Scientist: The target is a DUF1871 family protein: MSVNRGFKLFRNEIRCIINKYDPFHLTNYGAPEDEYDAEVDRVLSFLVNKKNDRPLYEQIKQVFFDSFGKDVLFCNYKKLAKELREVCKKYKY

The starting nanobody, numbered sequentially along its chain, is: QVQLVETGGGLVQPGGSLRLSCAASGFSISGQRSGWARQVPGKGLEWVSYIDEDGDTAYQDSVKGRFTISRDNAKSTVYLQMNSLKPEDTAVYYCATRYYDYSSGYPKMSWGQGTQVTVSS

Computed backbone of the complex, before any changes:
């Protein structure tokens, strides 16, 4: 089992969760499953880099705001962040 | 400077038609993913239609058979033909495309300013 294969599985789980929460109502409405991959990769970078930053949910929200430039009121970023943390534990602990 | 400008919105009676245009400048729309989204005031953004890099199209279920997305690469323009319009289609319609932003180093979504579509008797 290679390290590259394990990271692909981790990234795929992160992508699936981000698509489930779907902050801009794209991927659950027919957009390709890779529509958010730019944001997925930025969130992955933050998840892997465990510096003493602001709360995870705020960082995720900022990633989407920086990319889309629009206010998104309906996404539960706190619950999204909690699920992403659970995946991090699964693959790192 | 990357810019998207929507035109073609307006007031129309139920059952009517409108054609939205989205003119792109500062980048090529050829080989880019482009789409339309809409927003009713006080509600979330809702994806409507998508045209991918290869020209394949997709539509939200509520608009299938009534709306047609197309792209004219020579004019750098994306279109949305809207037929059999219903009151629930009333919204601000935004054109959107991804573009690579060299200053940030990652793809961003570029949005137009939006064009109002109102379907009312």

All structures and binding outcomes here are computed predictions, and none is an experimental measurement.

What happens with Tyr106 to His, in the binder's CDR3?

Colleague: Computed binding stays about level. Tyrosine lies against the target's Arg42 and hydrogen bonds to it, and histidine, another polar ring, does both too. The binder's Leu45 and Trp47 lose contact with the target's Phe24 and Tyr29, respectively, at no evident cost. The starting design remains the parent.

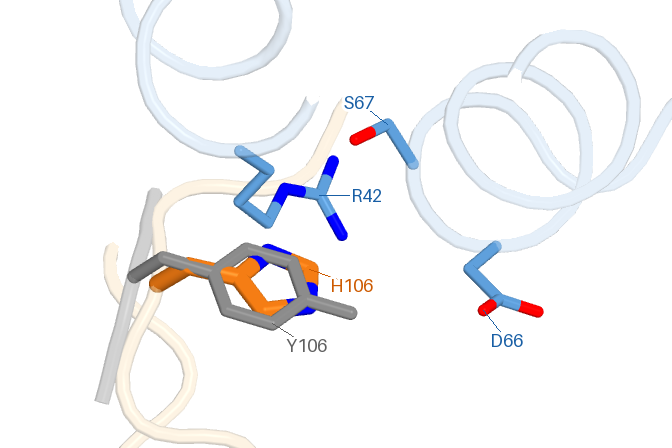
Tyr106 to His near the target's Arg42, Asp66 and Ser67, with the old side chain gray, the new one orange and target residues blue. Throughout, dashed lines are the polar contacts of just the one model drawn; only those that persist from model to model count as bonds in the text.

Scientist: And Ser104 to Ala, in the same loop?

Colleague: The modelled interface improves, and this mutant becomes the parent. Neither residue keeps steady contact with the target, so the contacts don't explain the gain. In the binder's framework, Glu46 now meets the target's Tyr29, while Leu45 and Tyr94 leave the target's Phe24 and Lys70.

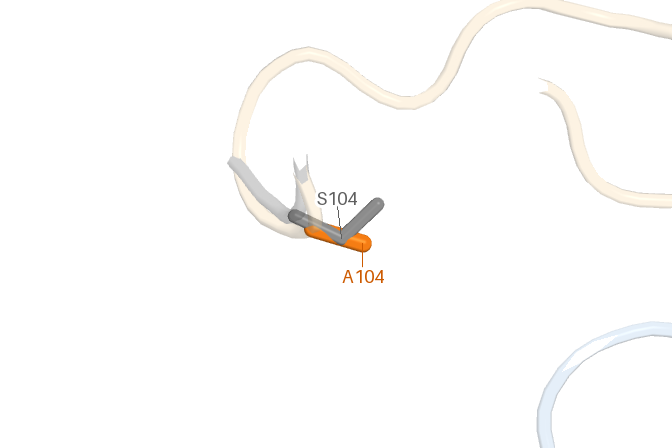
Ser104 to Ala, with no target residue close enough to draw.

Scientist: What does Tyr99 to His do, also in CDR3?

Colleague: It makes no real difference to predicted binding. Neither ring engages the target consistently, so there is little to gain or lose. The parent stays.

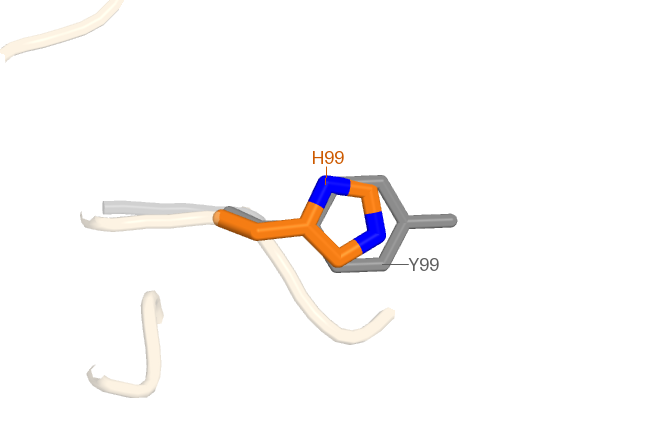
Tyr99 to His, with no target residue within drawing range.

Scientist: How about its neighbor, Arg98 to Asn?

Colleague: That is a poorer predicted binder, so it is dropped. Arginine forms salt bridges with the target's Glu35 and Glu39 and hydrogen bonds to the Glu35 backbone. Short, neutral asparagine does neither. The nanobody adopts a different pose, with Asn98 against the target's His25, which suggests that the charge pairing helps set its orientation.

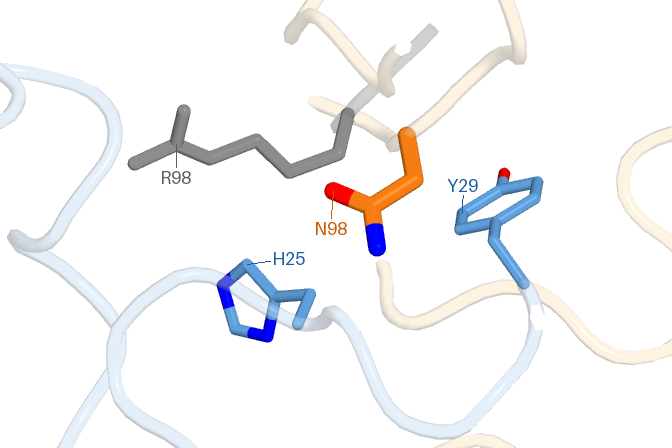
Arg98 to Asn near the target's His25 and Tyr29, with the old binder overlaid on the new pose.

Scientist: In CDR2, what comes of Tyr50 to His?

Colleague: The modelled interface is about as good as before, and the parent is unchanged. Tyrosine covers the target's Gly30, Ala31 and Pro32, whereas the smaller histidine retains only Pro32. Resting a ring on that proline may be enough in this parent.

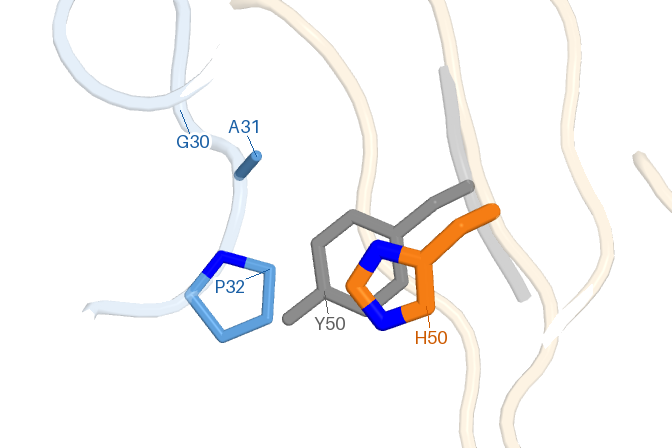
Tyr50 to His beside the target's Gly30, Ala31 and Pro32.

Scientist: And Ala58 to Leu, further along CDR2?

Colleague: This is expected to enhance affinity, and it is carried forward. Alanine only grazes the target's Gly30, but leucine spreads across Tyr29, Gly30 and Ala31, probably burying more of that loop's nonpolar surface. The binder's Tyr50 also gains contact and a hydrogen bond with the target's Glu35, and its Lys108 reaches the target's Ser67. The binder's Leu45 and Trp47 give up backbone hydrogen bonds to the target's His25.

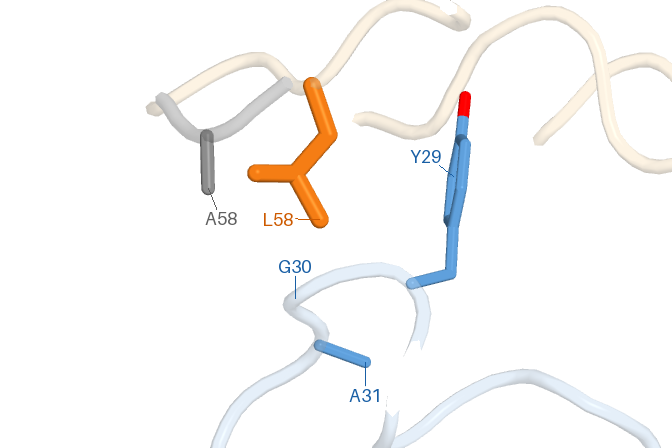
Ala58 to Leu beside the target's Tyr29, Gly30 and Ala31.

Scientist: What about Met109 to Phe, in CDR3?

Colleague: Computed binding goes down, so the parent keeps methionine. Both residues pair their backbone with that of the target's Ser67 and touch its Phe68. The new ring also lies against the target's Glu35, perhaps an awkward neighbor for a nonpolar group. The binder's Tyr106 picks up the target's Ser67, but its Trp47 and Arg98 lose the target's Tyr29 and Phe68, respectively.

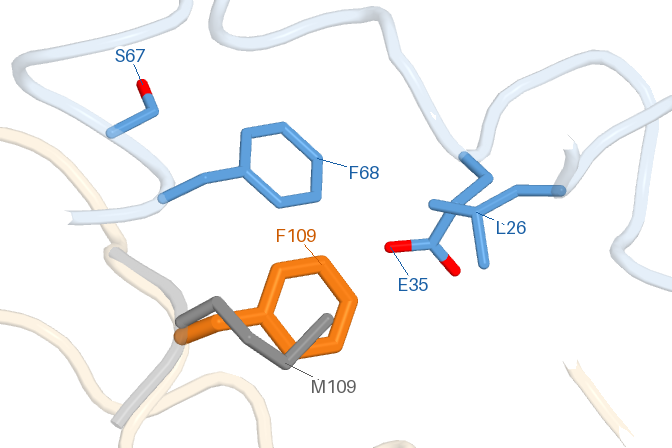
Met109 to Phe among the target's Leu26, Glu35, Ser67 and Phe68.

Scientist: Back in CDR2, how does Leu58 to Val fare?

Colleague: It is inferior by the score, and leucine stays. Of the target's Tyr29, Gly30 and Ala31, valine touches only the glycine, presumably for lack of reach. The binder's Tyr50 also stops lying against the target's Glu35. A restored backbone hydrogen bond from the binder's Leu45 to the target's His25 doesn't compensate.

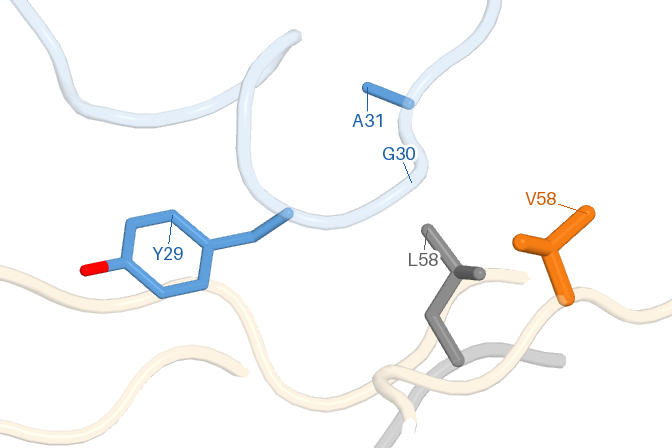
Leu58 to Val next to the target's Tyr29, Gly30 and Ala31.

Scientist: And Arg98 to Thr, in CDR3?

Colleague: The modelled interface deteriorates sharply, and the mutant is discarded. Gone are the salt bridges to the target's Glu35 and Glu39, the hydrogen bond to the Glu35 backbone and a contact with Phe68. The pose changes, leaving threonine against the target's His25. As with asparagine, a small polar group seems unable to replace a long, positive one.

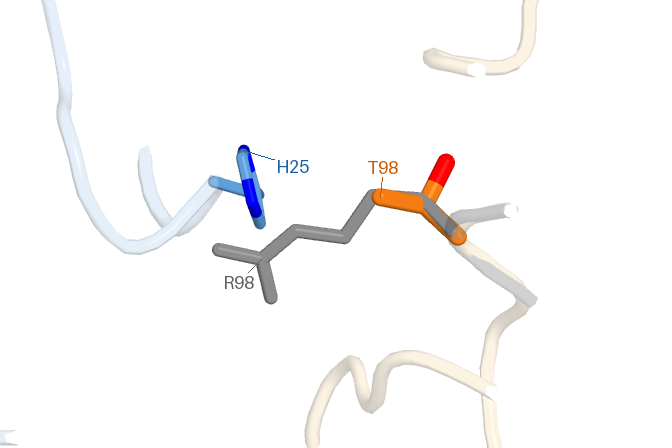
Arg98 to Thr near the target's His25, with the old binder overlaid on the new pose.

Scientist: Suppose Ser28 to Thr in CDR1 comes with Asp52 to Tyr, Glu53 to Asp and Leu58 to Phe in CDR2?

Colleague: Together they are expected to reduce affinity, and none is kept. Binder positions 28 and 53 have no lasting target contact before or after. Tyr52 rests on the target's Pro32, which aspartate only brushed, but Phe58 holds just Gly30 of leucine's three partners. The binder's Arg33, Trp47 and Lys108 also lose the target's Pro32, Tyr29 and Ser67, respectively. This mutant alone can't assign the blame.

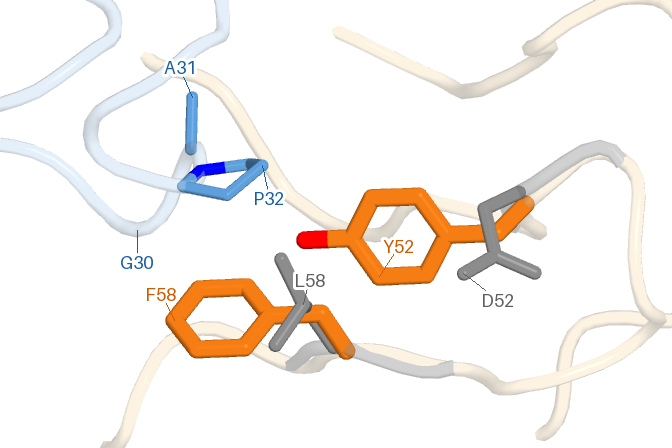
Leu58 to Phe and Asp52 to Tyr near the target's Gly30, Ala31 and Pro32, with the old binder overlaid on the new pose.

Scientist: What does Tyr106 to Phe do in CDR3?

Colleague: It gives a poorer predicted binder, so tyrosine is retained. The ring still lies against the target's Arg42 and now touches Asp66 and Ser67, but without the hydroxyl it makes no hydrogen bond to Arg42. Histidine kept that bond and held level, so the bond probably matters more than the extra contact.

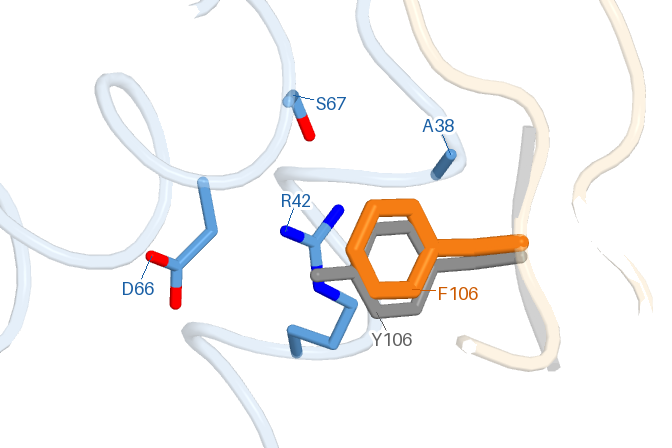
Tyr106 to Phe among the target's Ala38, Arg42, Asp66 and Ser67.

Scientist: And Tyr59 to Arg, in CDR2?

Colleague: By the score it is roughly equal, and the parent stands. Either residue only skims the target's Tyr29, and the added charge finds no partner on the target.

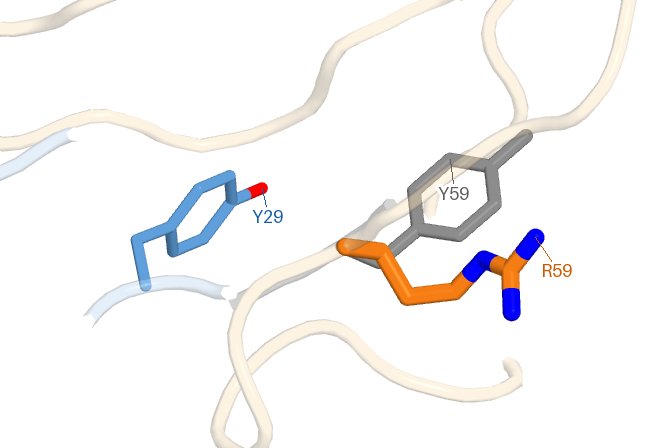
Tyr59 to Arg near the target's Tyr29.

Scientist: What about Leu58 to Phe by itself?

Colleague: Computed binding drops, and leucine stays again. Phenylalanine leaves the target's Tyr29 and Ala31 and scarcely reaches Gly30. The binder's Trp47 and Lys108 lose the target's Tyr29 and Ser67, as they did in the combination. A rigid ring apparently fits this loop less well than leucine's branched tip, so bulk alone isn't enough.

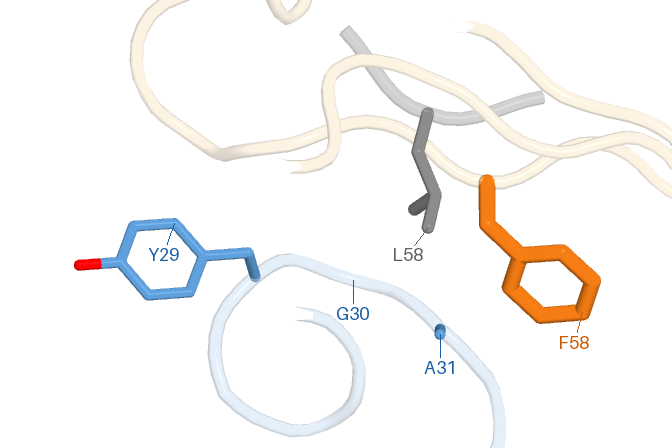
Leu58 to Phe beside the target's Tyr29, Gly30 and Ala31.

Scientist: And Asp52 to Leu, in the same CDR?

Colleague: That mutant is a better predicted binder and takes over as the parent. Aspartate makes only glancing contact with the target's Pro32, while leucine settles against it. A nonpolar side chain likely suits the proline ring better than a carboxylate, which prefers water. The binder's Leu58 also gains a backbone hydrogen bond with the target's Tyr29.

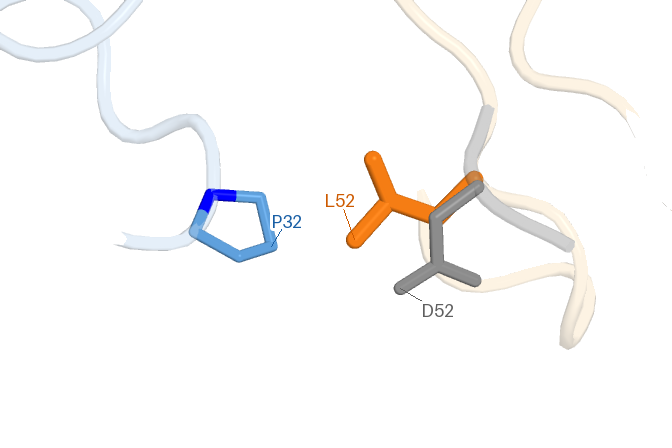
Asp52 to Leu next to the target's Pro32.

Scientist: In CDR1, what follows from Gln32 to Lys?

Colleague: Predicted affinity is essentially unchanged. Neither glutamine nor lysine makes a persistent contact with the target, and the mutation isn't adopted here.

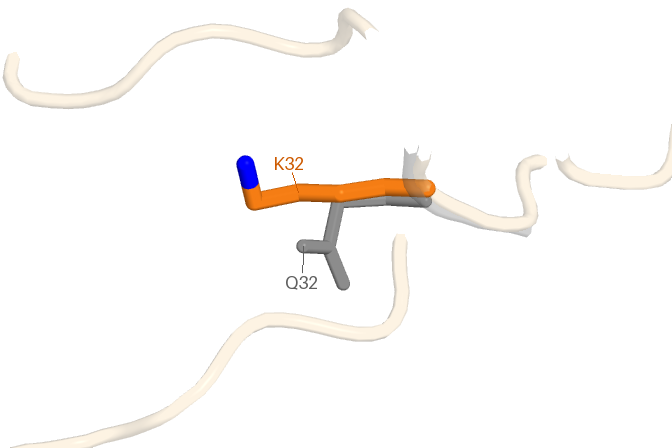
Gln32 to Lys, with no target residue near enough to show.

Scientist: What if Leu58 to Ile joins three CDR3 mutations, Tyr106 to Trp, Pro107 to Asp and Lys108 to Asp?

Colleague: The set is far inferior by the score and is left behind. Ile58 keeps the target's Tyr29 and Gly30 but loses Ala31 and the backbone hydrogen bond. Trp106 abandons the target's Arg42 and only brushes Asp34, Glu35 and Ala38, while Asp107 loses proline's contact with Ala38. Asp108 still touches the target's Ser67 and forms a salt bridge with Arg42, but sits close to the like-charged Glu39. Repulsion and lost packing may both contribute, though their shares can't be separated.

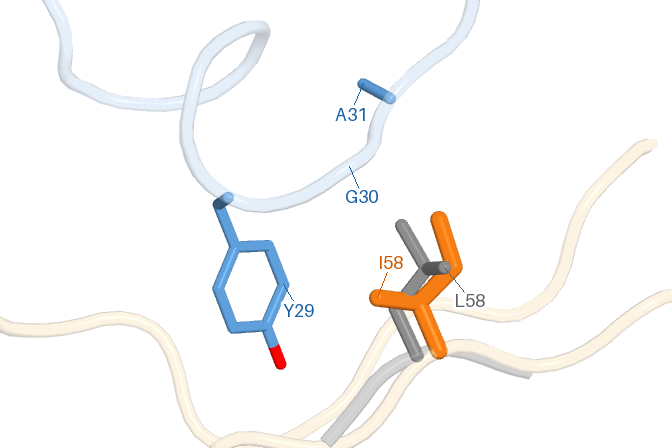
Leu58 to Ile beside the target's Tyr29, Gly30 and Ala31.

Scientist: And Tyr106 to Leu alone?

Colleague: The modelled interface deteriorates, so the parent holds. Leucine still touches the target's Arg42, but its side chain cannot hydrogen bond. That matches the phenylalanine result and strengthens the case for a polar group here.

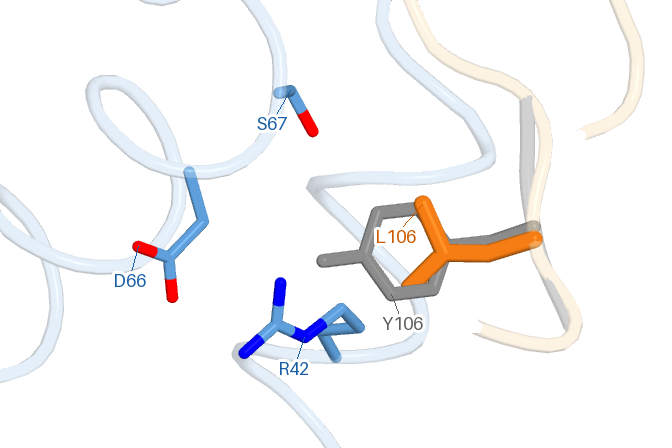
Tyr106 to Leu near the target's Arg42, Asp66 and Ser67.

Scientist: How do Leu52 to Tyr, Asp56 to Ser and Leu58 to Phe in CDR2 fare with Pro107 to Thr in CDR3?

Colleague: They are expected to reduce affinity greatly, and none goes forward. Tyr52 keeps the target's Pro32, and binder position 56 has no stable contact either way. Phe58 retains only the target's Gly30, and Thr107 trades proline's firm contact with the target's Ala38 for fleeting ones. The binder's Trp47 also loses the target's His25 and Tyr29, and its Leu45 loses the target's Val72. Phe58 was unfavorable alone, but needn't account for the whole drop.

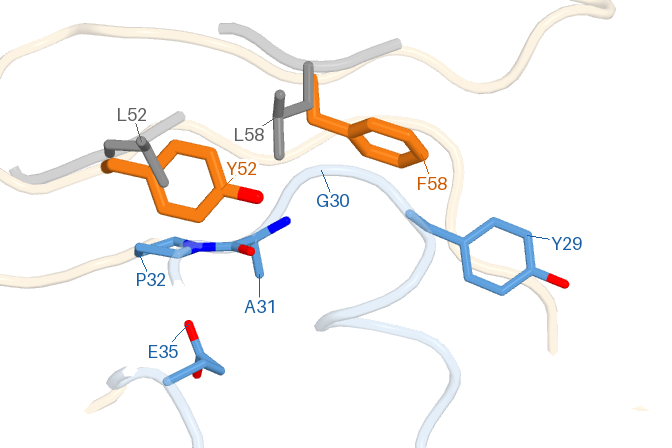
Leu58 to Phe and Leu52 to Tyr near the target's Tyr29, Gly30, Ala31, Pro32 and Glu35.

Scientist: And Gln32 to Lys in CDR1 and Glu53 to Asp in CDR2, with Tyr99 to His and Met109 to Phe in CDR3?

Colleague: Computed binding goes up, and all four are carried forward. The first three positions have no steady target contact, old or new. Phe109 keeps the backbone pairing with the target's Ser67 and now nestles among Phe24, Leu26 and Phe68, rather than meeting Glu35. The binder's Leu45 and Tyr94 gain the target's Phe68 and Lys70, although Leu58 loses its backbone hydrogen bond, and Tyr50 and Arg98 lose the target's Ala31 and Phe68.

The more hydrophobic setting may suit the ring. Still, Met109 to Phe was unfavorable alone in an earlier parent, so no single mutation can take the credit.

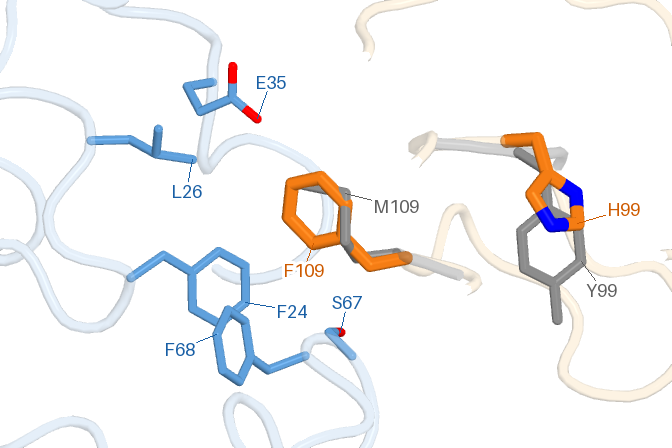
Met109 to Phe and Tyr99 to His, with the target's Phe24, Leu26, Glu35, Ser67 and Phe68.

Scientist: Which design is best overall?

Colleague: That last mutant, a far better predicted binder than the start, with a confidently modelled interface. It carries Lys32, Leu52, Asp53, Leu58, His99, Ala104 and Phe109, and its sequence is: QVQLVETGGGLVQPGGSLRLSCAASGFSISGKRSGWARQVPGKGLEWVSYILDDGDTLYQDSVKGRFTISRDNAKSTVYLQMNSLKPEDTAVYYCATRHYDYSAGYPKFSWGQGTQVTVSS

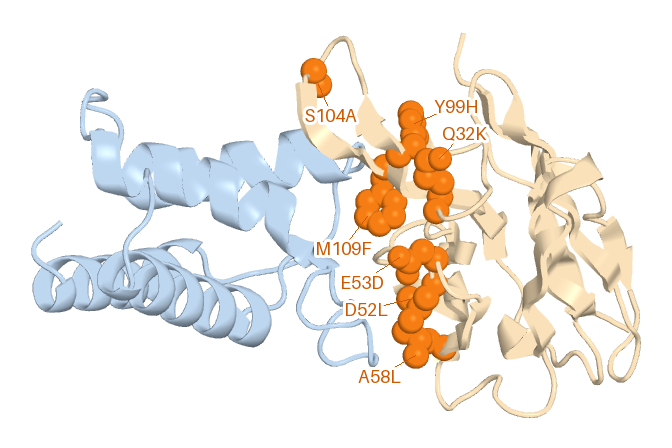
The final complex, with the target pale blue, the binder pale orange and side chains that differ from the start as orange spheres.

Scientist: So what does this target want from a binder?

Colleague: The predictions favor a long, positive side chain at binder position 98, with arginine bridging the target's Glu35 and Glu39. At binder position 106 they favor a ring that can hydrogen bond to the target's Arg42, either tyrosine or histidine. The target's loop from Tyr29 to Pro32 is best served by leucines at binder positions 52 and 58. Phenylalanine at binder position 109 can suit the target's Phe24, Leu26 and Phe68, but its value depends on the surrounding design.

In the final model, the binder's Arg33 pairs with the target's Asp34 and Glu35, and its Tyr50 hydrogen bonds to Glu35. Its framework Trp47 and Trp111 cover the target's loops around Leu26 and Lys70. Of these, only Tyr50 is varied, and it tolerates histidine in an early parent.

The predictions argue against short neutral residues at binder position 98, purely nonpolar ones at 106, and valine or phenylalanine in place of Leu58. More tentatively, since the evidence comes from combined mutations, they favor keeping the binder's Pro107 against the target's Ala38 and avoiding negative charge beside the target's Glu39.